The target was a DUF4242 domain-containing protein from Gulbenkiania, possibly a single domain of it.

Target sequence: MPLTLYVYFKLDETEPALIGSLADLTVAMQEDLAGSATCTRQALLRRRDDALTWMEIYEGIVDAEQFRSVLAEARSRYGLDRFGLIRHEEWFQPL

Starting minibinder: GFTREEMARLAPKVFNDRDFEIVGIMFFVLQVKIELAYRKMLRRGATGEARREFEEFVEEETRRFFDEVERLIREAMERKRREGQ

Here is the predicted structure of the unmutated complex.
Amino acid sequence: MPLTLYVYFKLDETEPALIGSLADLTVAMQEDLAGSATCTRQALLRRRDDALTWMEIYEGIVDAEQFRSVLAEARSRYGLDRFGLIRHEEWFQPL
Amino acid sequence: GFTREEMARLAPKVFNDRDFEIVGIMFFVLQVKIELAYRKMLRRGATGEARREFEEFVEEETRRFFDEVERLIREAMERKRREGQ
Repeated sequence: MPLTLYVYFKLDETEPALIGSLADLTVAMQEDLAGSATCTRQALLRRRDDALTWMEIYEGIVDAEQFRSVLAEARSRYGLDRFGLIRHEEWFQPL
Repeated sequence: GFTREEMARLAPKVFNDRDFEIVGIMFFVLQVKIELAYRKMLRRGATGEARREFEEFVEEETRRFFDEVERLIREAMERKRREGQ
């Protein structure tokens, strides 16, 4: 049964170069995850009325604990831990 | 604009601790981007096209990095000028 993970956080960083770097690295990580087939779809979104609230979406997940571990390792590999984000995770399954 | 050598000489004269921190993170990110792009080139079989795209990516990202360092230097110089008033 495929799971969906929503990850959202609010940026407190205002330096444009660092914000752009965060976006570039996150997208690069998501492309790598898609290539490894650990999820079937991914996206990076920004809240329409609050440019500092971002959301990552991961769909088609088979094993939540495996994916959480894979995602944590990917974040480290892509240097994302340096940004100090407080991420909120919400897991969904089909009705 | 500034040459890279001029930036190396100017930055220590005008940067505060926050400016150094920003550049340090930007440089770390540049190194990560290059490493990831290199691995991507290898996964594509290191063909002539894949290698050319990697080289263009590195060149463009390095240019962007130094453009941002120049921006930070100019902002730091303006900050010091305002503080001298």

All structures and binding changes described here were computed, and none was confirmed by measurement.

## Variant 1

Carrying R18K + I22M + K33H, the binder was predicted to bind far more weakly than the starting design. Its Arg18 and Lys33 had formed salt bridges with target Glu13 and Asp24, while its Ile22 lay against target Glu15 and Leu18. No reliable pose emerged, and the mutations' effects could not be separated.

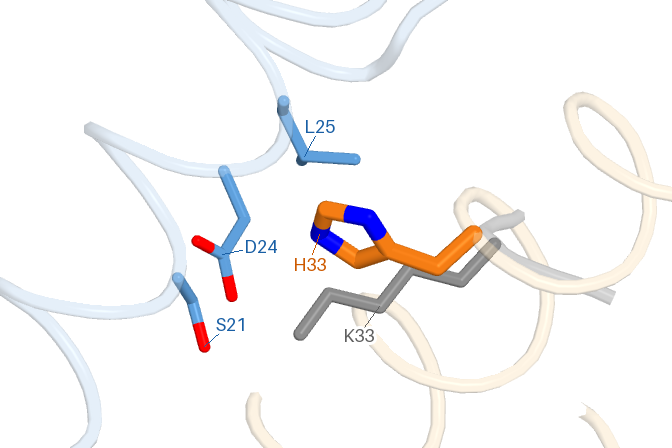
K33H overlaid on the earlier pose near target Ser21, Asp24 and Leu25, with the old side chain gray, the new one orange and target residues blue. In every panel, a dashed line is a polar contact in that particular model; a bond that most other predictions lack is treated as absent in the text.

## Variant 2

In predicted binding, L36A + E68D + R71M was neither a gain nor a loss against the starting design. Binder Ala36 still touched target Tyr78. In binder helix 3, positions 68 and 71 gave up, respectively, a like-charge approach and a salt bridge to target Glu15, changes that may have canceled out.

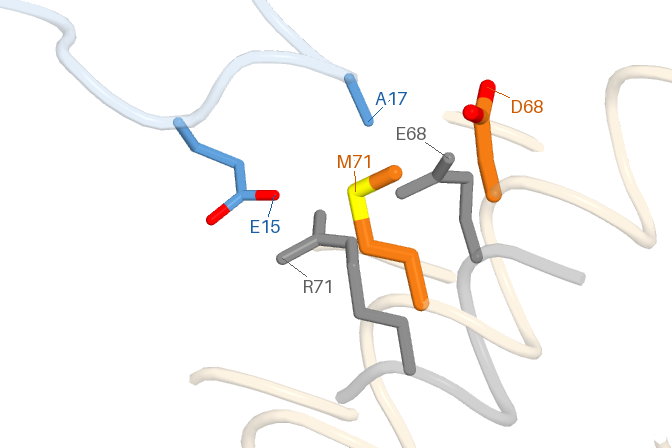
E68D and R71M beside target Glu15 and Ala17.

## Variant 3

Modeled together, I22V + I25V + K33Q appeared to enhance binding over the starting design. Both binder valines kept their target partners, Glu15 and Leu18 for position 22, and Leu18 and Arg82 for position 25. Binder Gln33 only grazed target Asp24, losing the salt bridge.

Binder Phe28 gained target Leu25 and Tyr78, and binder Val29 gained Asp24, while binder Leu36 left Tyr78 and binder Glu68 left Glu15 and Ala17. Smaller side chains may have let helix 2 settle better. All three mutations were carried forward.

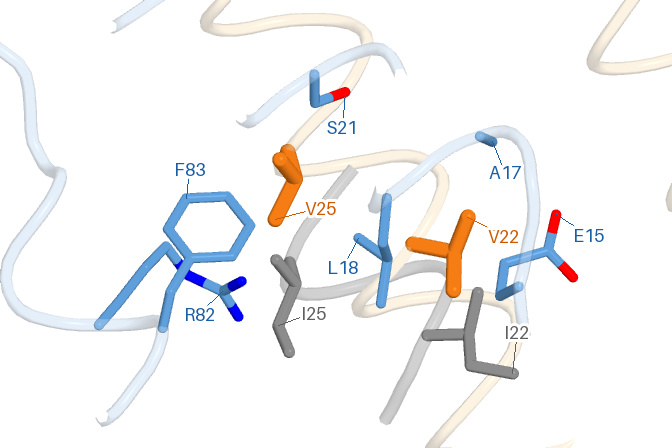
I22V and I25V among target Glu15, Ala17, Leu18, Ser21, Arg82 and Phe83.

## Variant 4

With R18A + F28L + R71E, predicted binding fell far below the best design so far, and no pose was dependable. The mutations removed the binder's positive partners for target Glu13 and Glu15, along with the ring that had rested on target Leu25 and Tyr78. Any of these could have mattered.

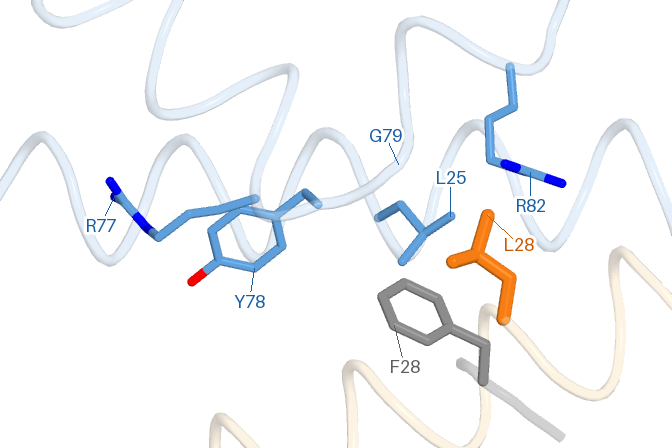
F28L near target Leu25, Tyr78 and Arg82.

## Variant 5

In modeled binding, V22I was a step backward from the best design so far. The restored isoleucine met the same target residues, Glu15 and Leu18, so the contacts did not explain the loss. The reversal did suggest that valine here had contributed to variant 3's gain.

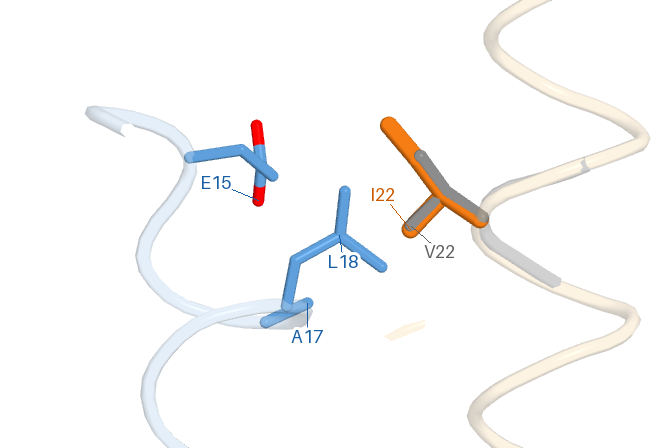
V22I beside target Glu15, Ala17 and Leu18.

## Variant 6

When V22Y was modeled, it appeared to impair binding severely, leaving no trustworthy pose. Binder Val22 had fitted against target Glu15 and Leu18. Since even isoleucine had done worse there, the space was probably too tight for an aromatic ring.

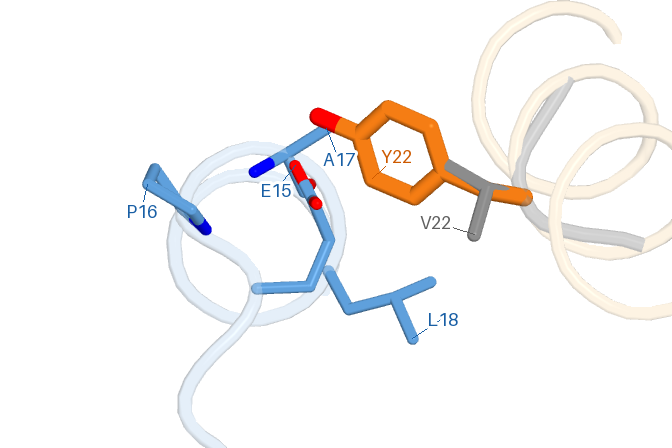
V22Y overlaid on the earlier pose near target Glu15, Pro16, Ala17 and Leu18.

## Variant 7

Carrying V25L, the binder was greatly impaired in predicted binding relative to the best design so far. The leucine kept target Leu18 and Arg82 and reached Phe83, but the pose shifted. Binder Met26 moved from target Ala17 to Leu18, and binder Phe28 lost target Leu25 and Tyr78.

New contacts from binder Val29 to target Phe83 and binder Leu36 to target Tyr78 did not compensate. Leucine branches farther from the backbone than valine or isoleucine, which may have displaced the helix.

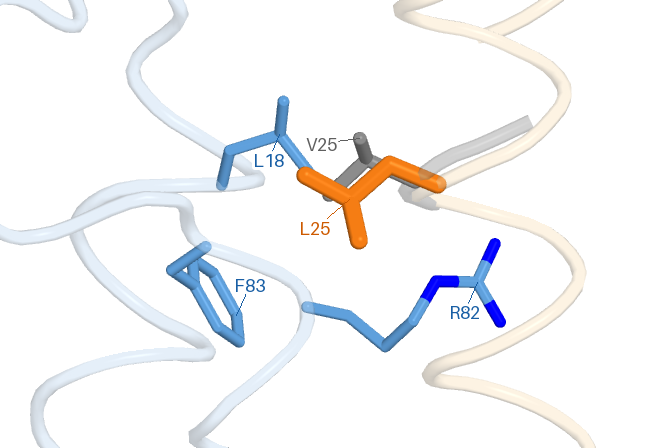
V25L near target Leu18, Arg82 and Phe83, with the old binder overlaid on the new pose.

## Variant 8

For predicted binding, R71E alone was a large step back, with no credible pose. Binder Arg71 had formed a salt bridge with target Glu15, and reversing its charge probably turned attraction into repulsion. Methionine had been tolerated in variant 2, so the added acid may have mattered more than the missing bridge.

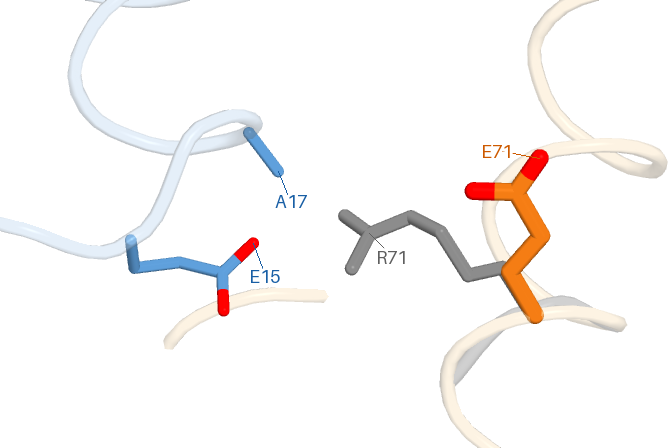
R71E overlaid on the earlier pose near target Glu15 and Ala17.

## Variant 9

The model of V25Q indicated much weaker binding and gave no reliable pose. Binder Val25 had sat against target Leu18 and Arg82. Glutamine is longer and polar, so this result, together with that for leucine, suggested a need for a compact hydrophobic side chain.

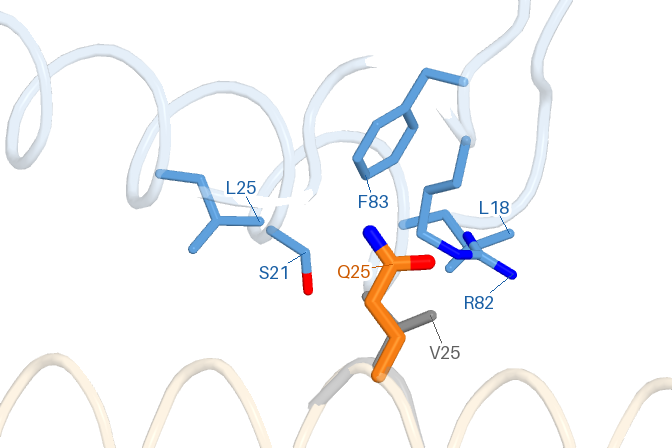
V25Q overlaid on the earlier pose near target Leu18, Ser21, Leu25, Arg82 and Phe83.

## Variant 10

Bearing R18A + E21N + L72N, the binder was expected to bind far less well than the best design so far, and could not be placed with certainty. Binder Glu21 had lacked a steady target contact, and binder Leu72 had only brushed target Glu15. Losing binder Arg18's salt bridge to target Glu13 was a plausible but unisolated cause.

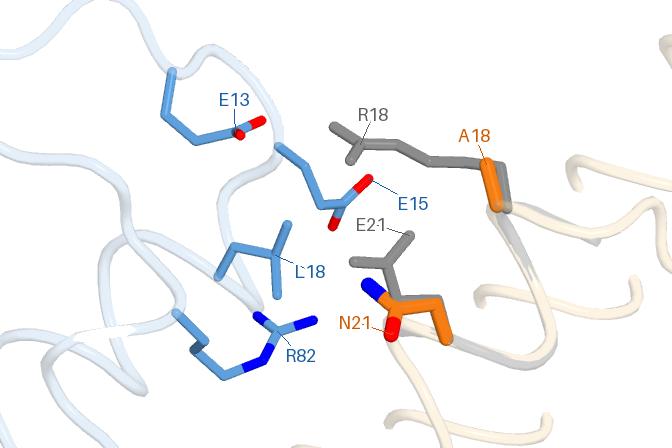
R18A and E21N overlaid on the earlier pose near target Glu13, Glu15, Leu18 and Arg82.

## Variant 11

In computed binding, L72F was a major setback, again without a dependable pose. Binder Leu72's marginal contact with target Glu15 hardly explained this. The ring may have crowded that target loop or disturbed packing between the binder's own helices.

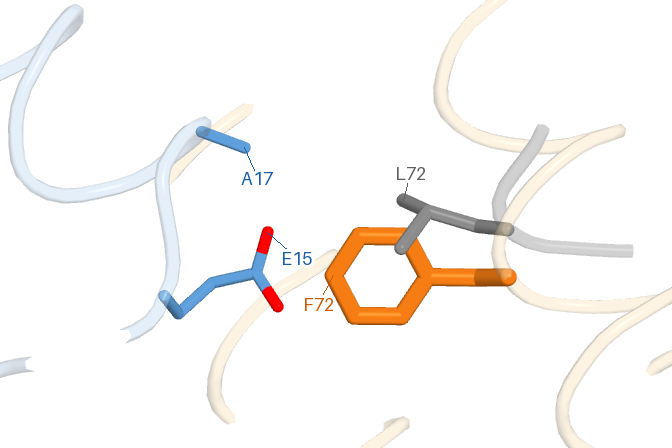
L72F near target Glu15 and Ala17.

## Variant 12

Modeling V32L suggested sharply impaired binding and produced no convincing pose. Binder Val32, in helix 2, had nestled against target Leu25 and Tyr78. Leucine is also hydrophobic, so its greater reach was the likelier problem.

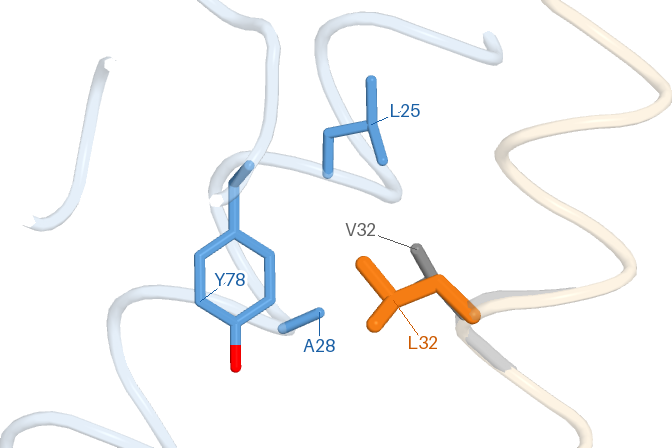
V32L overlaid on the earlier pose near target Leu25, Ala28 and Tyr78.

## Variant 13

Carrying L36R, the binder was greatly improved in predicted binding over the best design so far. Binder Leu36 had simply rested on target Ala28. Arginine kept that packing, formed salt bridges with target Glu31 and Asp32, and hydrogen-bonded to target Tyr78 and the Ala28 backbone.

Its long stem and charged tip apparently suited a spot where a small hydrophobic surface borders an acidic patch. L36R was carried forward, even though binder Glu68 again approached the like-charged target Glu15.

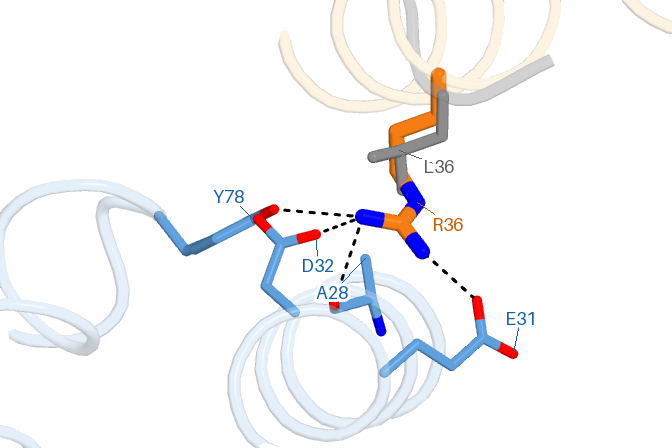
L36R among target Ala28, Glu31, Asp32 and Tyr78.

## Variant 14

In predicted binding, E21D + F28A + V29I was a long step backward from the best design so far, with no reliable pose. Binder Phe28 had covered target Leu25 and Tyr78, binder Val29 had met target Ser21, Asp24 and Leu25, and binder Glu21 had grazed target Arg82. Removing the ring or enlarging the valine could each have spoiled the central packing.

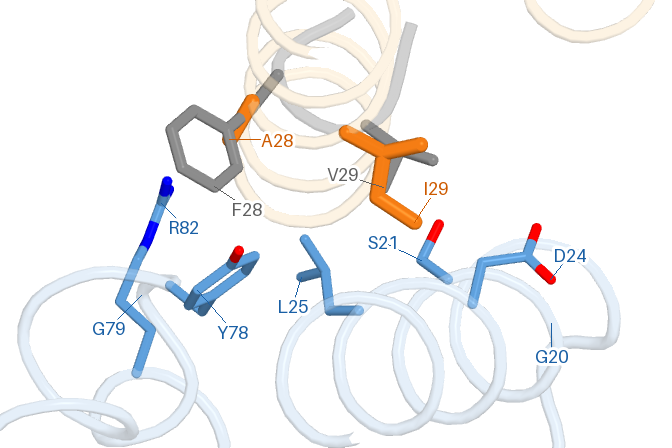
F28A and V29I near target Ser21, Asp24, Leu25, Tyr78 and Arg82.

## Variant 15

Modeled alone, E21D appeared to leave binding essentially unaffected and was not kept. Like the glutamate, binder Asp21 only skimmed target Arg82. A salt bridge appeared between binder Arg39 and target Asp32 without evident benefit. This pointed to F28A, V29I or both as the source of variant 14's loss.

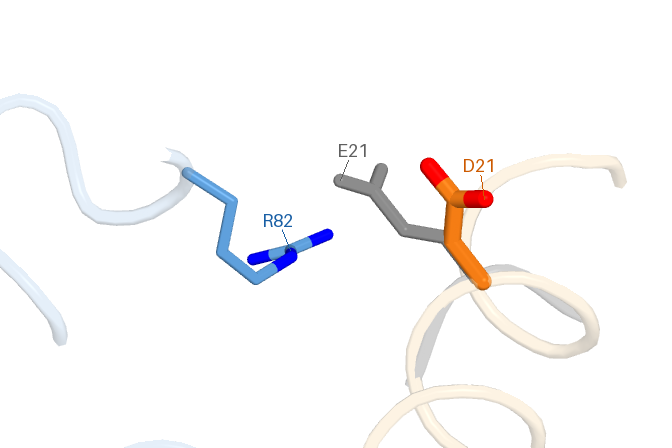
E21D beside target Arg82.

## Variant 16

With R18V + E21P + V22L, the binder was predicted to be far weaker than the best design so far, and its pose was uncertain. The mutations removed the salt bridge to target Glu13, put a helix-disrupting proline into binder helix 2, and added bulk against target Glu15 and Leu18. Their individual effects remained unresolved.

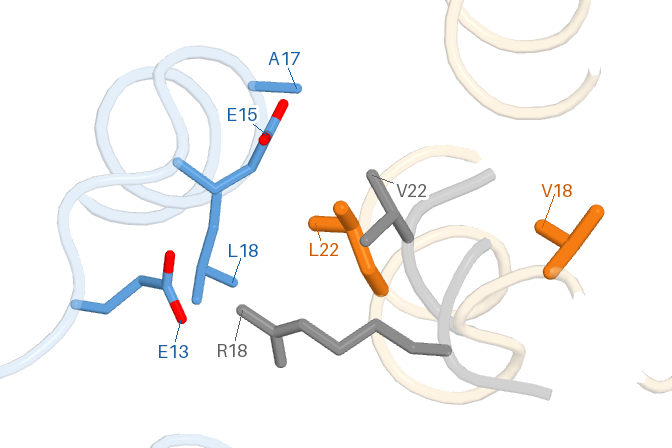
R18V and V22L near target Glu13, Glu15, Ala17 and Leu18.

## Variant 17

In modeled binding, E68M was a large step down from the best design so far. It removed the like-charge pairing with target Glu15, but the methionine made only faint contact with target Glu15 and Ala17.

Meanwhile, binder Phe28 traded target Leu25 for Gly79 and Arg82, binder Val29 lost target Asp24, and binder Arg36 lost its hydrogen bond to the target Ala28 backbone. These distant changes may have outweighed any relief of repulsion.

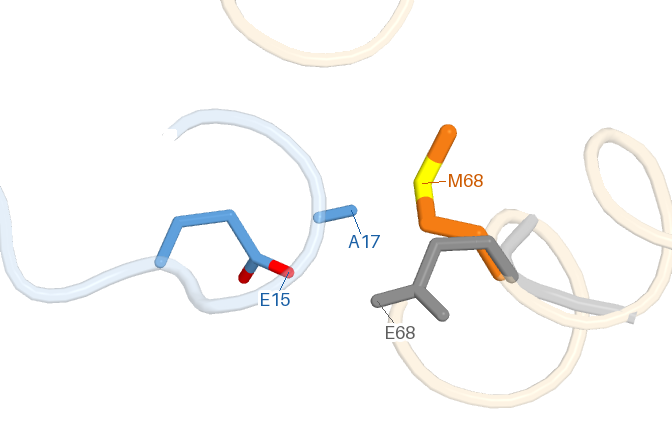
E68M near target Glu15 and Ala17, with the old binder overlaid on the new pose.

## Variant 18

When modeled, V22L + R36F + E68W appeared to impair binding heavily, and the binder docked differently. Its Leu22 lay on target Arg77 and Tyr78, and its Phe36 on target Glu15. Its Trp68 packed against target Arg77 and Gly79 and hydrogen-bonded to the target backbone at Ser76 and Arg77. Losing the binder's Arg36 network may have helped unseat it, although all three mutations could have contributed.

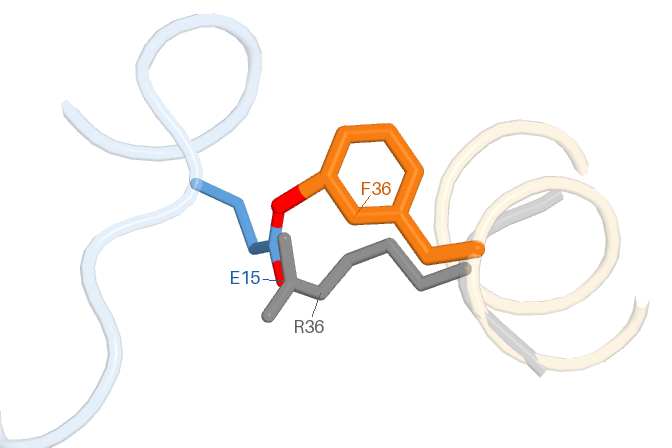
R36F near target Glu15, with the old binder overlaid on the new pose.

## What the target wants

The best design overall was variant 13, carrying I22V + I25V + K33Q + L36R. It had a confidently modeled interface and was predicted to bind far better than the starting design.

Final sequence: GFTREEMARLAPKVFNDRDFEVVGVMFFVLQVQIERAYRKMLRRGATGEARREFEEFVEEETRRFFDEVERLIREAMERKRREGQ

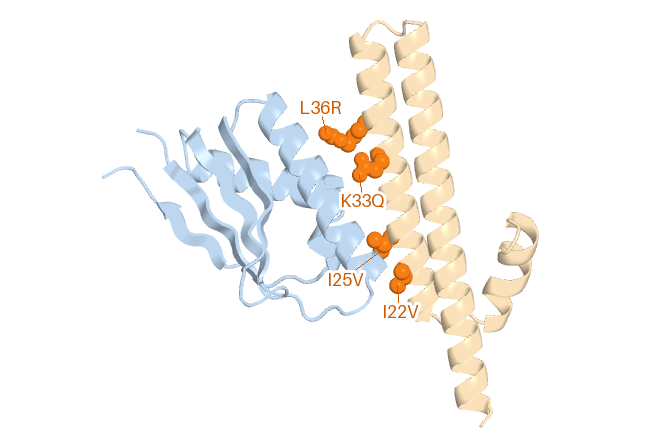
The final complex, with the target pale blue, the binder pale orange and side chains differing from the start as orange spheres.

The predictions favored a closely fitting, hydrophobic helix 2. Binder Val22 and Val25 lay on target Leu18, binder Val29 and Val32 on target Leu25, binder Met26 on target Ala17, and binder Phe28 on target Leu25 and Tyr78. Every larger side chain tried alone at 22, 25 or 32 lowered predicted binding. Phe28 and Val29 were only changed in combinations, so their requirements were less certain.

Around this core, the predictions favored positive side chains facing the target's acids: above all binder Arg36 for Glu31 and Asp32, then Arg71 for Glu15 and, less clearly, Arg18 for Glu13. The salt bridge from binder position 33 appeared dispensable, and position 21 accepted either acid. Besides extra bulk in the core, the predictions argued against glutamine at binder position 25, glutamate at 71, phenylalanine at 72 and methionine at 68, even though the last removed an apparent charge conflict.